User: A tryptophan near the end of the target chain lies in the site this antibody Fv faces. The target is the PRC barrel domain of ribosome maturation factor RimM from Chromobacterium violaceum.

Target: DGEYYWADLIGLSVVNQQGETLGKVDSLLETGANDVLVVKGGDGQQRLIPFVDQYVLEVVPAEGRILVDWGLDY

Starting Fv: VH: QVQLVQSGAEVKKPGASVKVSCKGSGYTFTRHFLHWVRQAPGQRLEWIGEINPYNGKTYYNQKFKGRVTLTVDISASTAYMELSSLRSEDTAVYYCARLIFIDHSGIAFDVWGQGTLVTVSS VL: DVVMTQSPLSLPVTPGEPASISCRSSQSVEHTPGLNLLNWYLQKPGQSPQLLIYGASNRASGVPDRFSGSGSGTDFTLKISRVEAEDVGVYYCMQVLQAPWTFGQGTKVEIK

Folding the sequences together gives this model.
């Protein structure tokens, strides 16, 4: 279910394809058709990453991470 | 330069349908959601819905659900909005707009089409 | 639906003077502290809307610094420190927290 799925996403580390850590999932924002990951970096910066398969490539709970196609300066 | 160019004005009778196109250029069409917004004369802007061009997934304002269909033709970098069972109160300028996710700050429409006037009259 | 209420609806101004527009939402549009999903748009006569302010207080690219946004939660303000002739048009606030995304009624700014 979407509720417990959200809880499973909170705290996961978000890493891009270049191996750069963008931060950790702080919350989910529900917009129209898709949720948005609110990702907080270590410097307090927030990134808004749409939770769709064009940007969220892999969710790896066993490793505590999410792989994304997203840049540091988005 | 990023542009959204819409099809021309339409005059329709009540009960007909209209299909408005929105061609994107200057960016990778599938990497940004597109939204549709309308503005009836003297009225506020009204959100119609969104489409993800990557996968065609849509979400509609409940007010229009059942009458509106959003589609894309990826090969033509073009989105379409079709509104059926037209009524006089559907007379409005219809806009497409590109959604961006802005790190540290929010979500916004950064580029709008020029608008398409749809007039519904008997 | 989140109802957005602007005041005033009409704002005649003298060039060079400040202007202030209020926007209230029927429920908070702050998702997490500091993330206010509230935008301001300007629609100049005969044109499409253009983005002025996003996230309550951030100017979009190319927007002059005489425009500033402030507020949080349910109460937001757009200020123009010195109105110029090119600033005429209708200003809209818009919330993007919860679908359906909704706009205020608009505030028509015109030179008197």
């Amino acid at each position: 279910d979407g509720e417990y799925y959200w809880a499973d996403l909170i705290g996961l580390s978000v890493v891009n394809q270049q191996g750069e850590t963008l931060g950790k999932v702080d919350s989910l924002l529900e917009t129209g058709a898709n949720d948005v990951l609110v990702v907080k970096g270590g410097d307090g910066q927030q990134r808004l990453i749409p939770f769709v398969d064009q940007y969220v490539l892999e969710v790896v709970p066993a490793e505590g991470r999410i792989l994304v196609d997203w840049g540091l300066d988005y | 330069q990023v542009q959204l160019v819409q099809s021309g004005a339409e005059v329709k009778k009540p009960g007909a349908s209209v299909k408005v196109s929105c061609k994107g250029s200057g960016y990778t069409f599938t990497r940004h959601f597109l939204h549709w917004v309308r503005q009836a004369p003297g009225q506020r802007l009204e959100w119609i819905g969104e489409i993800n061009p990557y996968n065609g997934k849509t979400y509609y304002n409940q007010k229009f659900k059942g009458r509106v269909t959003l589609t894309v033709d990826i090969s033509a970098s073009t989105a379409y909005m079709e509104l059926s069972s037209l009524r006089s109160e559907d007379t409005a300028v219809y806009y497409c707009a590109r959604l961006i996710f802005i790190d540290h700050s929010g979500i916004a429409f950064d580029v709008w089409g020029q608008g398409t006037l749809v007039t519904v009259s008997s | 639906d989140v109802v957005m209420t602007q005041s005033p609806l009409s704002l005649p101004v003298t060039p060079g003077e400040p202007a202030s527009i209020s926007c209230r939402s029927s429920q908070s549009v702050e998702h997490t502290p500091g993330l206010n999903l509230l935008n301001w748009y300007l629609q100049k006569p005969g044109q499409s809307p253009q983005l002025l302010i996003y996230g309550a207080s951030n100017r979009a690219s190319g927007v002059p610094d005489r425009f500033s946004g402030s507020g949080s939660g349910t109460d937001f303000t757009l200020k123009i420190s010195r109105v110029e002739a090119e600033d005429v048009g209708v200003y809209y606030c818009m919330q993007v927290l919860q679908a359906p995304w909704t706009f205020g009624q608009g505030t028509k700014v015109e030179i008197k």

How does the Fv meet that tryptophan?

Expert: All structures and binding effects here are computed, not measured. Numbering is sequential along each chain; HC and LC mark the antibody's heavy and light chains, and unmarked residues belong to the target.

HC Phe101 in CDR-H3 rests against the tryptophan, Trp70, along with Val36 and Pro50. CDR-L1 covers the strand residues Leu29, Val38 and Leu48, while CDR-H2 and CDR-L3 share the loop from Thr31 to Ala33.

User: What does HC S105G do?

Expert: It is predicted to strengthen binding and becomes the baseline. The CDR-H3 serine has no stable target contact, whereas glycine forms a backbone-to-backbone hydrogen bond with Gln46. Glycine's conformational freedom may permit this pairing, although HC Asp103 stops packing against Arg47.

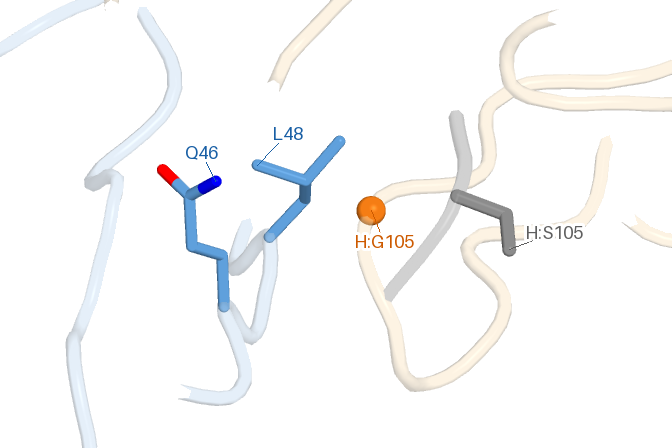
HC S105G near Gln46 and Leu48, with the old side chain gray, the new residue orange and target residues blue. Throughout, dashed lines are the polar contacts of just the one model drawn; the text counts only contacts that most of the models share.

User: And HC N52K/Y59L, in CDR-H2?

Expert: The variant ranks about level, so the baseline stays. Lysine trades asparagine's hydrogen bond to Gln54 for one to the Ala33 backbone and lies against Val52. Leucine keeps tyrosine's contact with Ala33 but loses Gly32. The gains and losses may cancel.

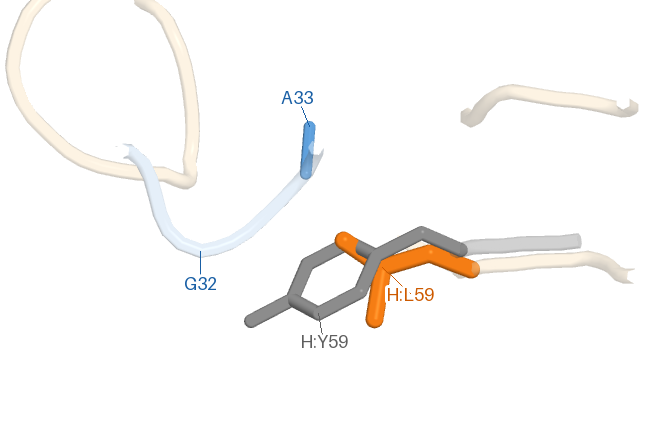
HC Y59L beside Gly32 and Ala33.

User: What about HC H104P/LC W101F?

Expert: Predicted affinity increases, and both replacements join the baseline. Proline gives up histidine's hydrogen bonds to Gln45 and Gln46 and rests against Gln45. In CDR-L3, phenylalanine keeps tryptophan's Thr31 contact and adds Ala33. A stiffer CDR-H3 or a better-fitting ring could be responsible, but the pair cannot separate them.

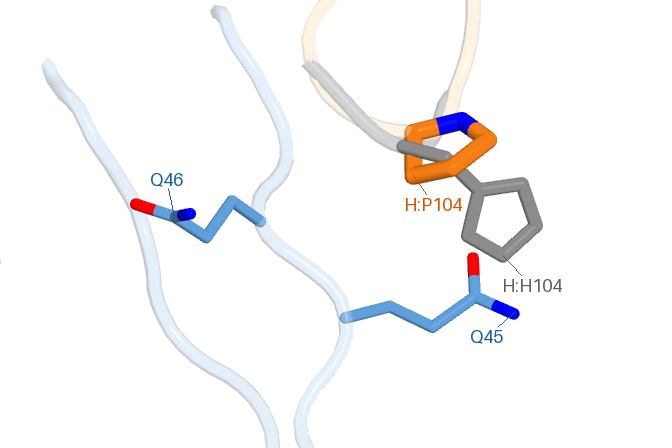
HC H104P beside Gln45 and Gln46.

User: How does LC L37F fare?

Expert: It is predicted to be harmless, but is not kept. The CDR-L1 phenylalanine retains Leu29 and reaches Leu48, while LC Leu35 loses Leu48, so hydrophobic contact seems mostly redistributed.

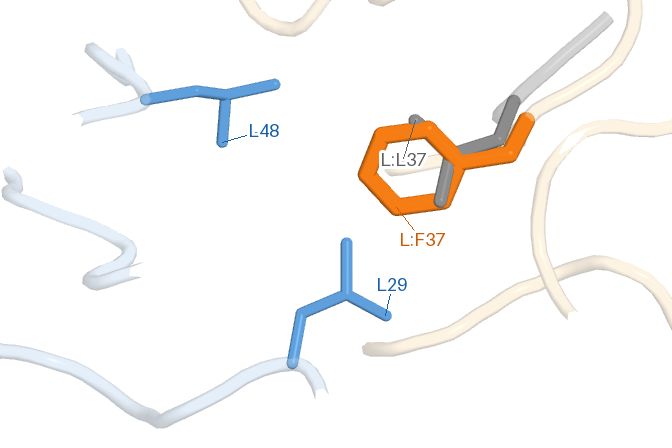
LC L37F with Leu29 and Leu48.

User: What happens with HC N52W/LC Q98L?

Expert: Predicted affinity is about unchanged. Tryptophan replaces the hydrogen bond to Gln54 with packing against Val52 and Gln54, and HC Thr30 also loses its bond to Gln54. LC position 98 only grazes Thr31 with either side chain.

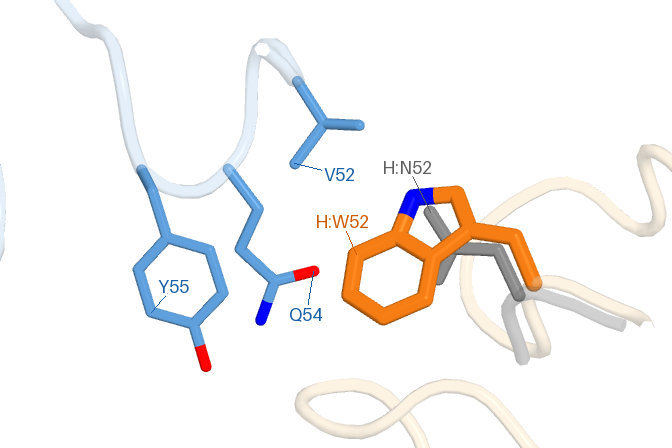
HC N52W among Val52, Gln54 and Tyr55.

User: And HC D103G/LC L97M?

Expert: This pair ranks alongside the baseline. Glycine loses aspartate's salt bridge with Arg47 and its backbone bond with Tyr74, suggesting that these bring little net benefit. LC position 97 stays at the fringe of the interface.

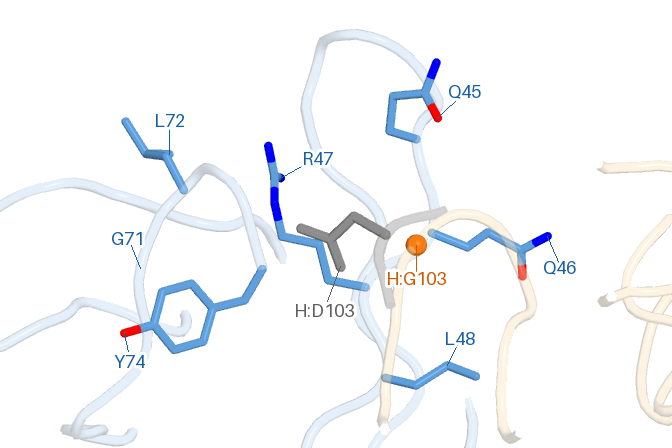
HC D103G near Gln46, Arg47 and Tyr74.

User: What about HC F101I/LC F101L?

Expert: Predicted affinity decreases sharply. The HC isoleucine keeps Leu48, Pro50 and Trp70 but loses Val36, while the LC leucine loses both Thr31 and Ala33. These smaller side chains probably fill the space less well than flat rings, though each one's share of the loss is unknown.

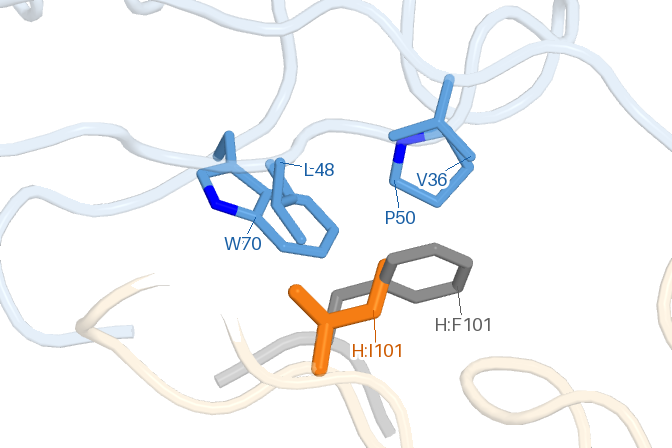
HC F101I with Val36, Leu48, Pro50 and Trp70.

User: How does HC H32L/LC A99Y compare?

Expert: It ranks lower. HC position 32 only brushes Tyr55 either way. The LC tyrosine keeps alanine's backbone bond to Thr31 and packs against Thr31 and Ala33, but LC Phe101 loses those same partners. The rings may compete for one small surface.

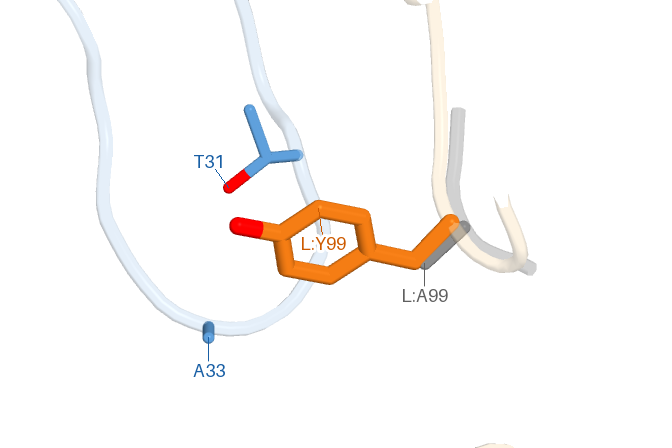
LC A99Y beside Thr31 and Ala33.

User: And HC Y59W/F101W?

Expert: The pair is predicted to weaken binding. HC Trp59 keeps Ala33 but loses Gly32, and HC Trp101 keeps Pro50 and Trp70 but loses Val36 and Leu48. The larger rings reach less of the target, which suggests a shape mismatch.

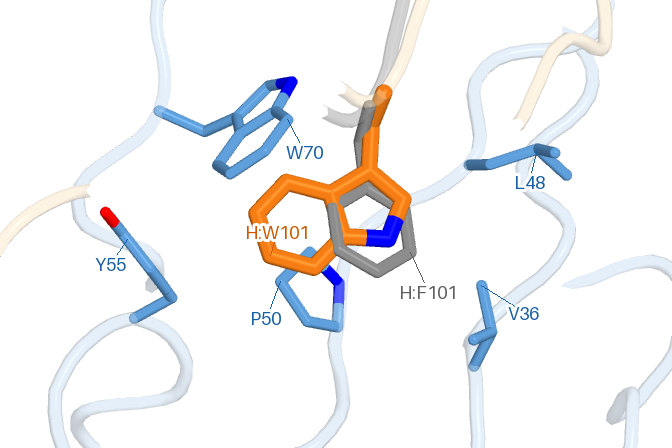
HC F101W among Val36, Leu48, Pro50, Tyr55 and Trp70.

User: What does HC F33S/E50L do?

Expert: It is predicted to be harmful. Serine in CDR-H1 loses phenylalanine's contact with Pro50. Leucine in CDR-H2 cannot make glutamate's hydrogen bond to Asn34 and hardly reaches Ala33. Either loss could matter.

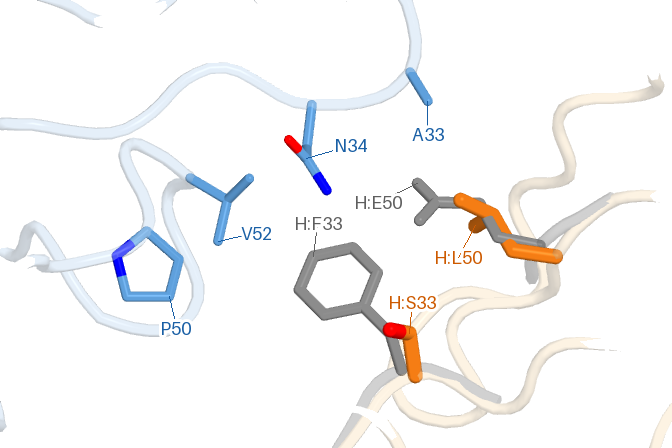
HC F33S/E50L with Ala33, Asn34, Pro50 and Val52.

User: How about HC Y54F/Y59I?

Expert: The ranking hardly moves. Phenylalanine lies against Gln54 as tyrosine does, so that hydroxyl appears dispensable. Isoleucine keeps Ala33 and gives up Gly32, which LC Ala99 picks up.

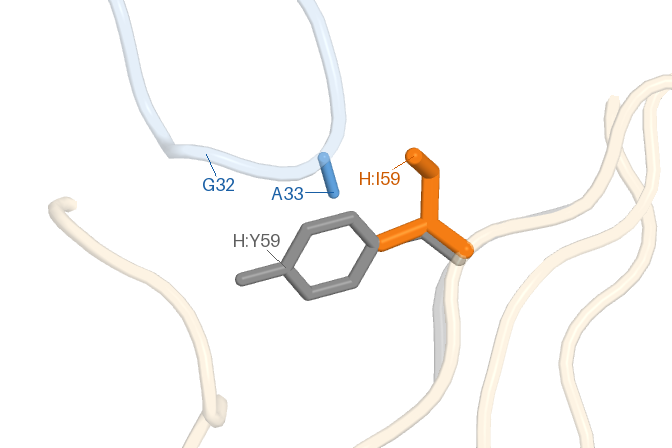
HC Y59I beside Gly32 and Ala33.

User: And HC D103S alone?

Expert: It is predicted to be neutral. Serine loses the Arg47 salt bridge, keeps the backbone pairing with Tyr74 and also bonds to that backbone through its hydroxyl. A negative charge seems unnecessary here.

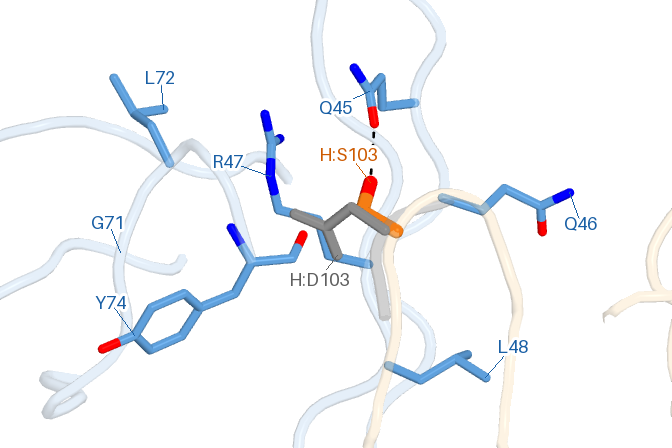
HC D103S near Arg47 and Tyr74.

User: What comes of HC G106W?

Expert: It ranks worse. Both glycine and tryptophan only skim Leu48, so direct contacts do not explain the result. Elsewhere, the HC Asp103 salt bridge and the bond from LC Thr32 to Gln46 disappear, perhaps because the bulk disturbs CDR-H3.

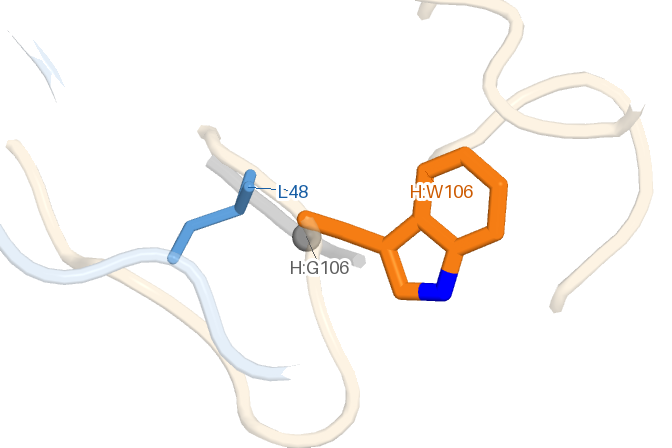
HC G106W beside Leu48.

User: What about HC Y59H/L99D?

Expert: Predicted affinity decreases. Histidine loses Gly32 but keeps Ala33 and bonds to its backbone. At the base of CDR-H3, leucine has only marginal contact with Asn34, and aspartate has no lasting partner. Introducing a charge there may be costly, but the contacts leave the cause open.

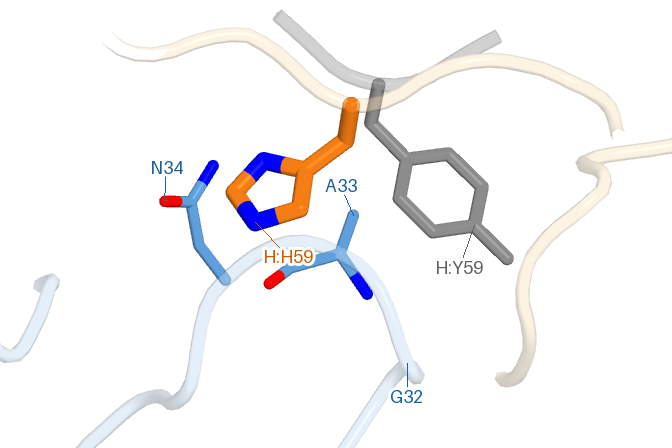
HC Y59H with Gly32, Ala33 and Asn34.

User: And HC F33Y/LC F101S?

Expert: Together they are predicted to be harmless, leaving the baseline in place. The LC serine loses Thr31 and Ala33, while the HC tyrosine exchanges Pro50 packing for a hydrogen bond to Asn34. That bond may offset the missing LC ring.

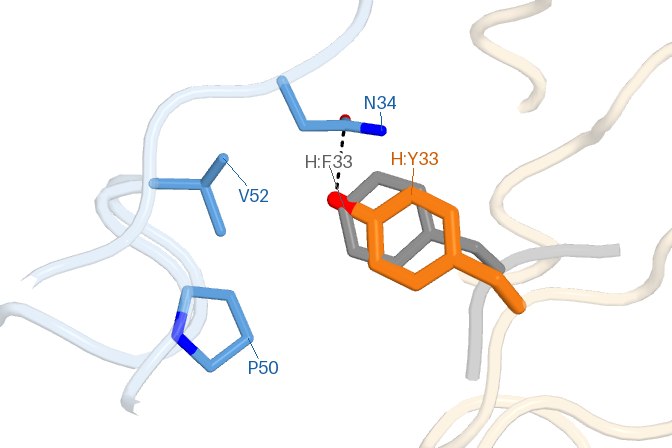
HC F33Y near Asn34, Pro50 and Val52.

User: How does HC D103W fare?

Expert: It ranks about the same. Tryptophan lies against Gln45 and Arg47, giving up the salt bridge and the Tyr74 contacts. This position apparently accepts very different sizes.

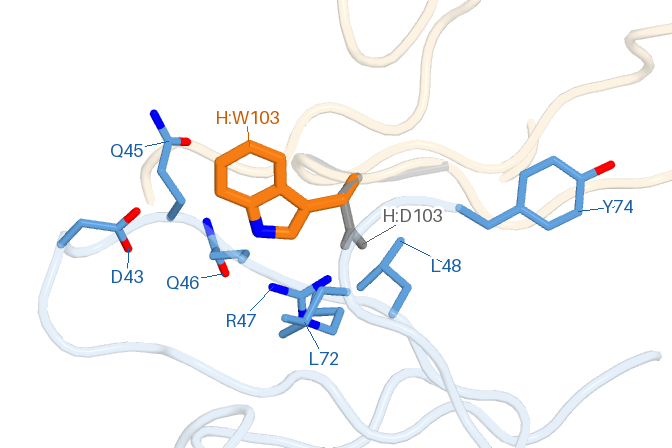
HC D103W with Gln45, Arg47 and Tyr74.

User: What does LC F101Q do?

Expert: This replacement is predicted to weaken binding. Glutamine makes no stable contact where phenylalanine covers Thr31 and Ala33. As the only change, it suggests that the ring's nonpolar packing matters when nothing compensates for its loss.

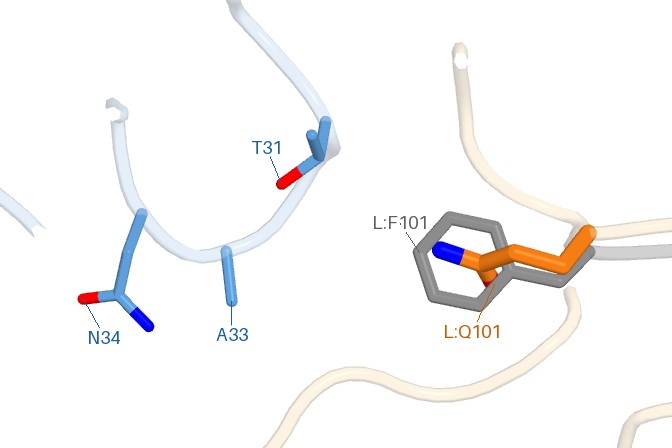
LC F101Q beside Thr31, Ala33 and Asn34.

User: And HC I102P/D103P?

Expert: The variant ranks higher and becomes the baseline. HC position 102 still only grazes Tyr74, and HC Pro103 leaves Arg47 and Tyr74 for Asp73. HC Ile100 and HC Phe101 now pack against Tyr74, the latter adding a backbone hydrogen bond to it while losing Val36. The prolines may jointly hold the loop in a shape suited to the target's C-terminus.

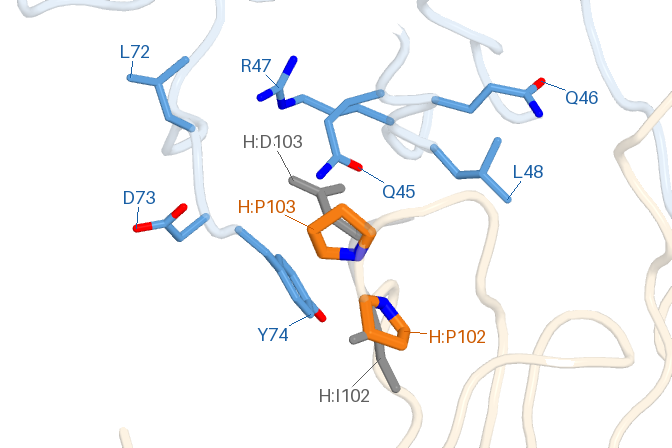
HC I102P/D103P near Arg47, Asp73 and Tyr74.

User: Which design is best overall?

Expert: That one, carrying HC I102P/D103P/H104P/S105G and LC W101F. It ranks far better than the start, and its interface is predicted with confidence.

Final Fv: VH: QVQLVQSGAEVKKPGASVKVSCKGSGYTFTRHFLHWVRQAPGQRLEWIGEINPYNGKTYYNQKFKGRVTLTVDISASTAYMELSSLRSEDTAVYYCARLIFPPPGGIAFDVWGQGTLVTVSS VL: DVVMTQSPLSLPVTPGEPASISCRSSQSVEHTPGLNLLNWYLQKPGQSPQLLIYGASNRASGVPDRFSGSGSGTDFTLKISRVEAEDVGVYYCMQVLQAPFTFGQGTKVEIK

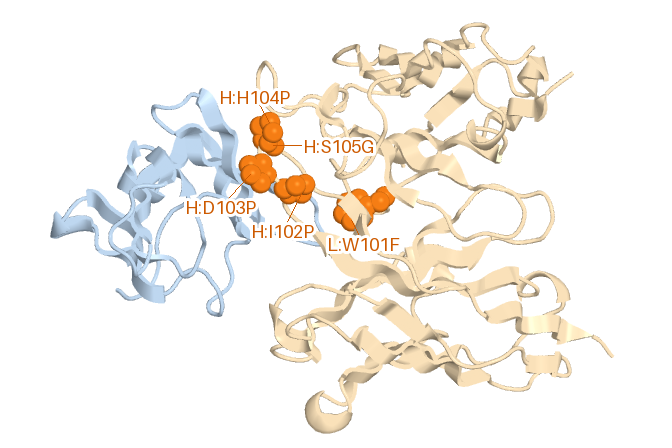
The final complex, with the target pale blue, the binder pale orange and side chains that differ from the start as orange spheres.

User: What does this target want from a binder?

Expert: The predictions favor phenylalanine at HC 101, against Leu48, Pro50, Trp70 and Tyr74, although its alternatives appear only in pairs. They also favor phenylalanine at LC 101, over Thr31 and Ala33; serine is tolerated there alongside HC Tyr33. In CDR-H3, backbone shape seems to count for more than the Arg47 salt bridge, with prolines at HC 102 to 104 and HC Gly105 pairing with Gln46.

Around this core, the modelled interface keeps CDR-L1 leucines on the hydrophobic strand surface, HC Arg31 paired with Asp69, HC Phe33 on Pro50 and HC Glu50 bonded to Asn34. HC 52, 54 and 59 and LC 37 accept some variation without gain.

The predictions argue against tryptophan at HC 106 and glutamine at LC 101. With less certainty, because the evidence comes from pairs, they also disfavor isoleucine or tryptophan at HC 101, a large ring at LC 99, aspartate at HC 99, and removing the HC 33 ring together with the HC 50 carboxylate.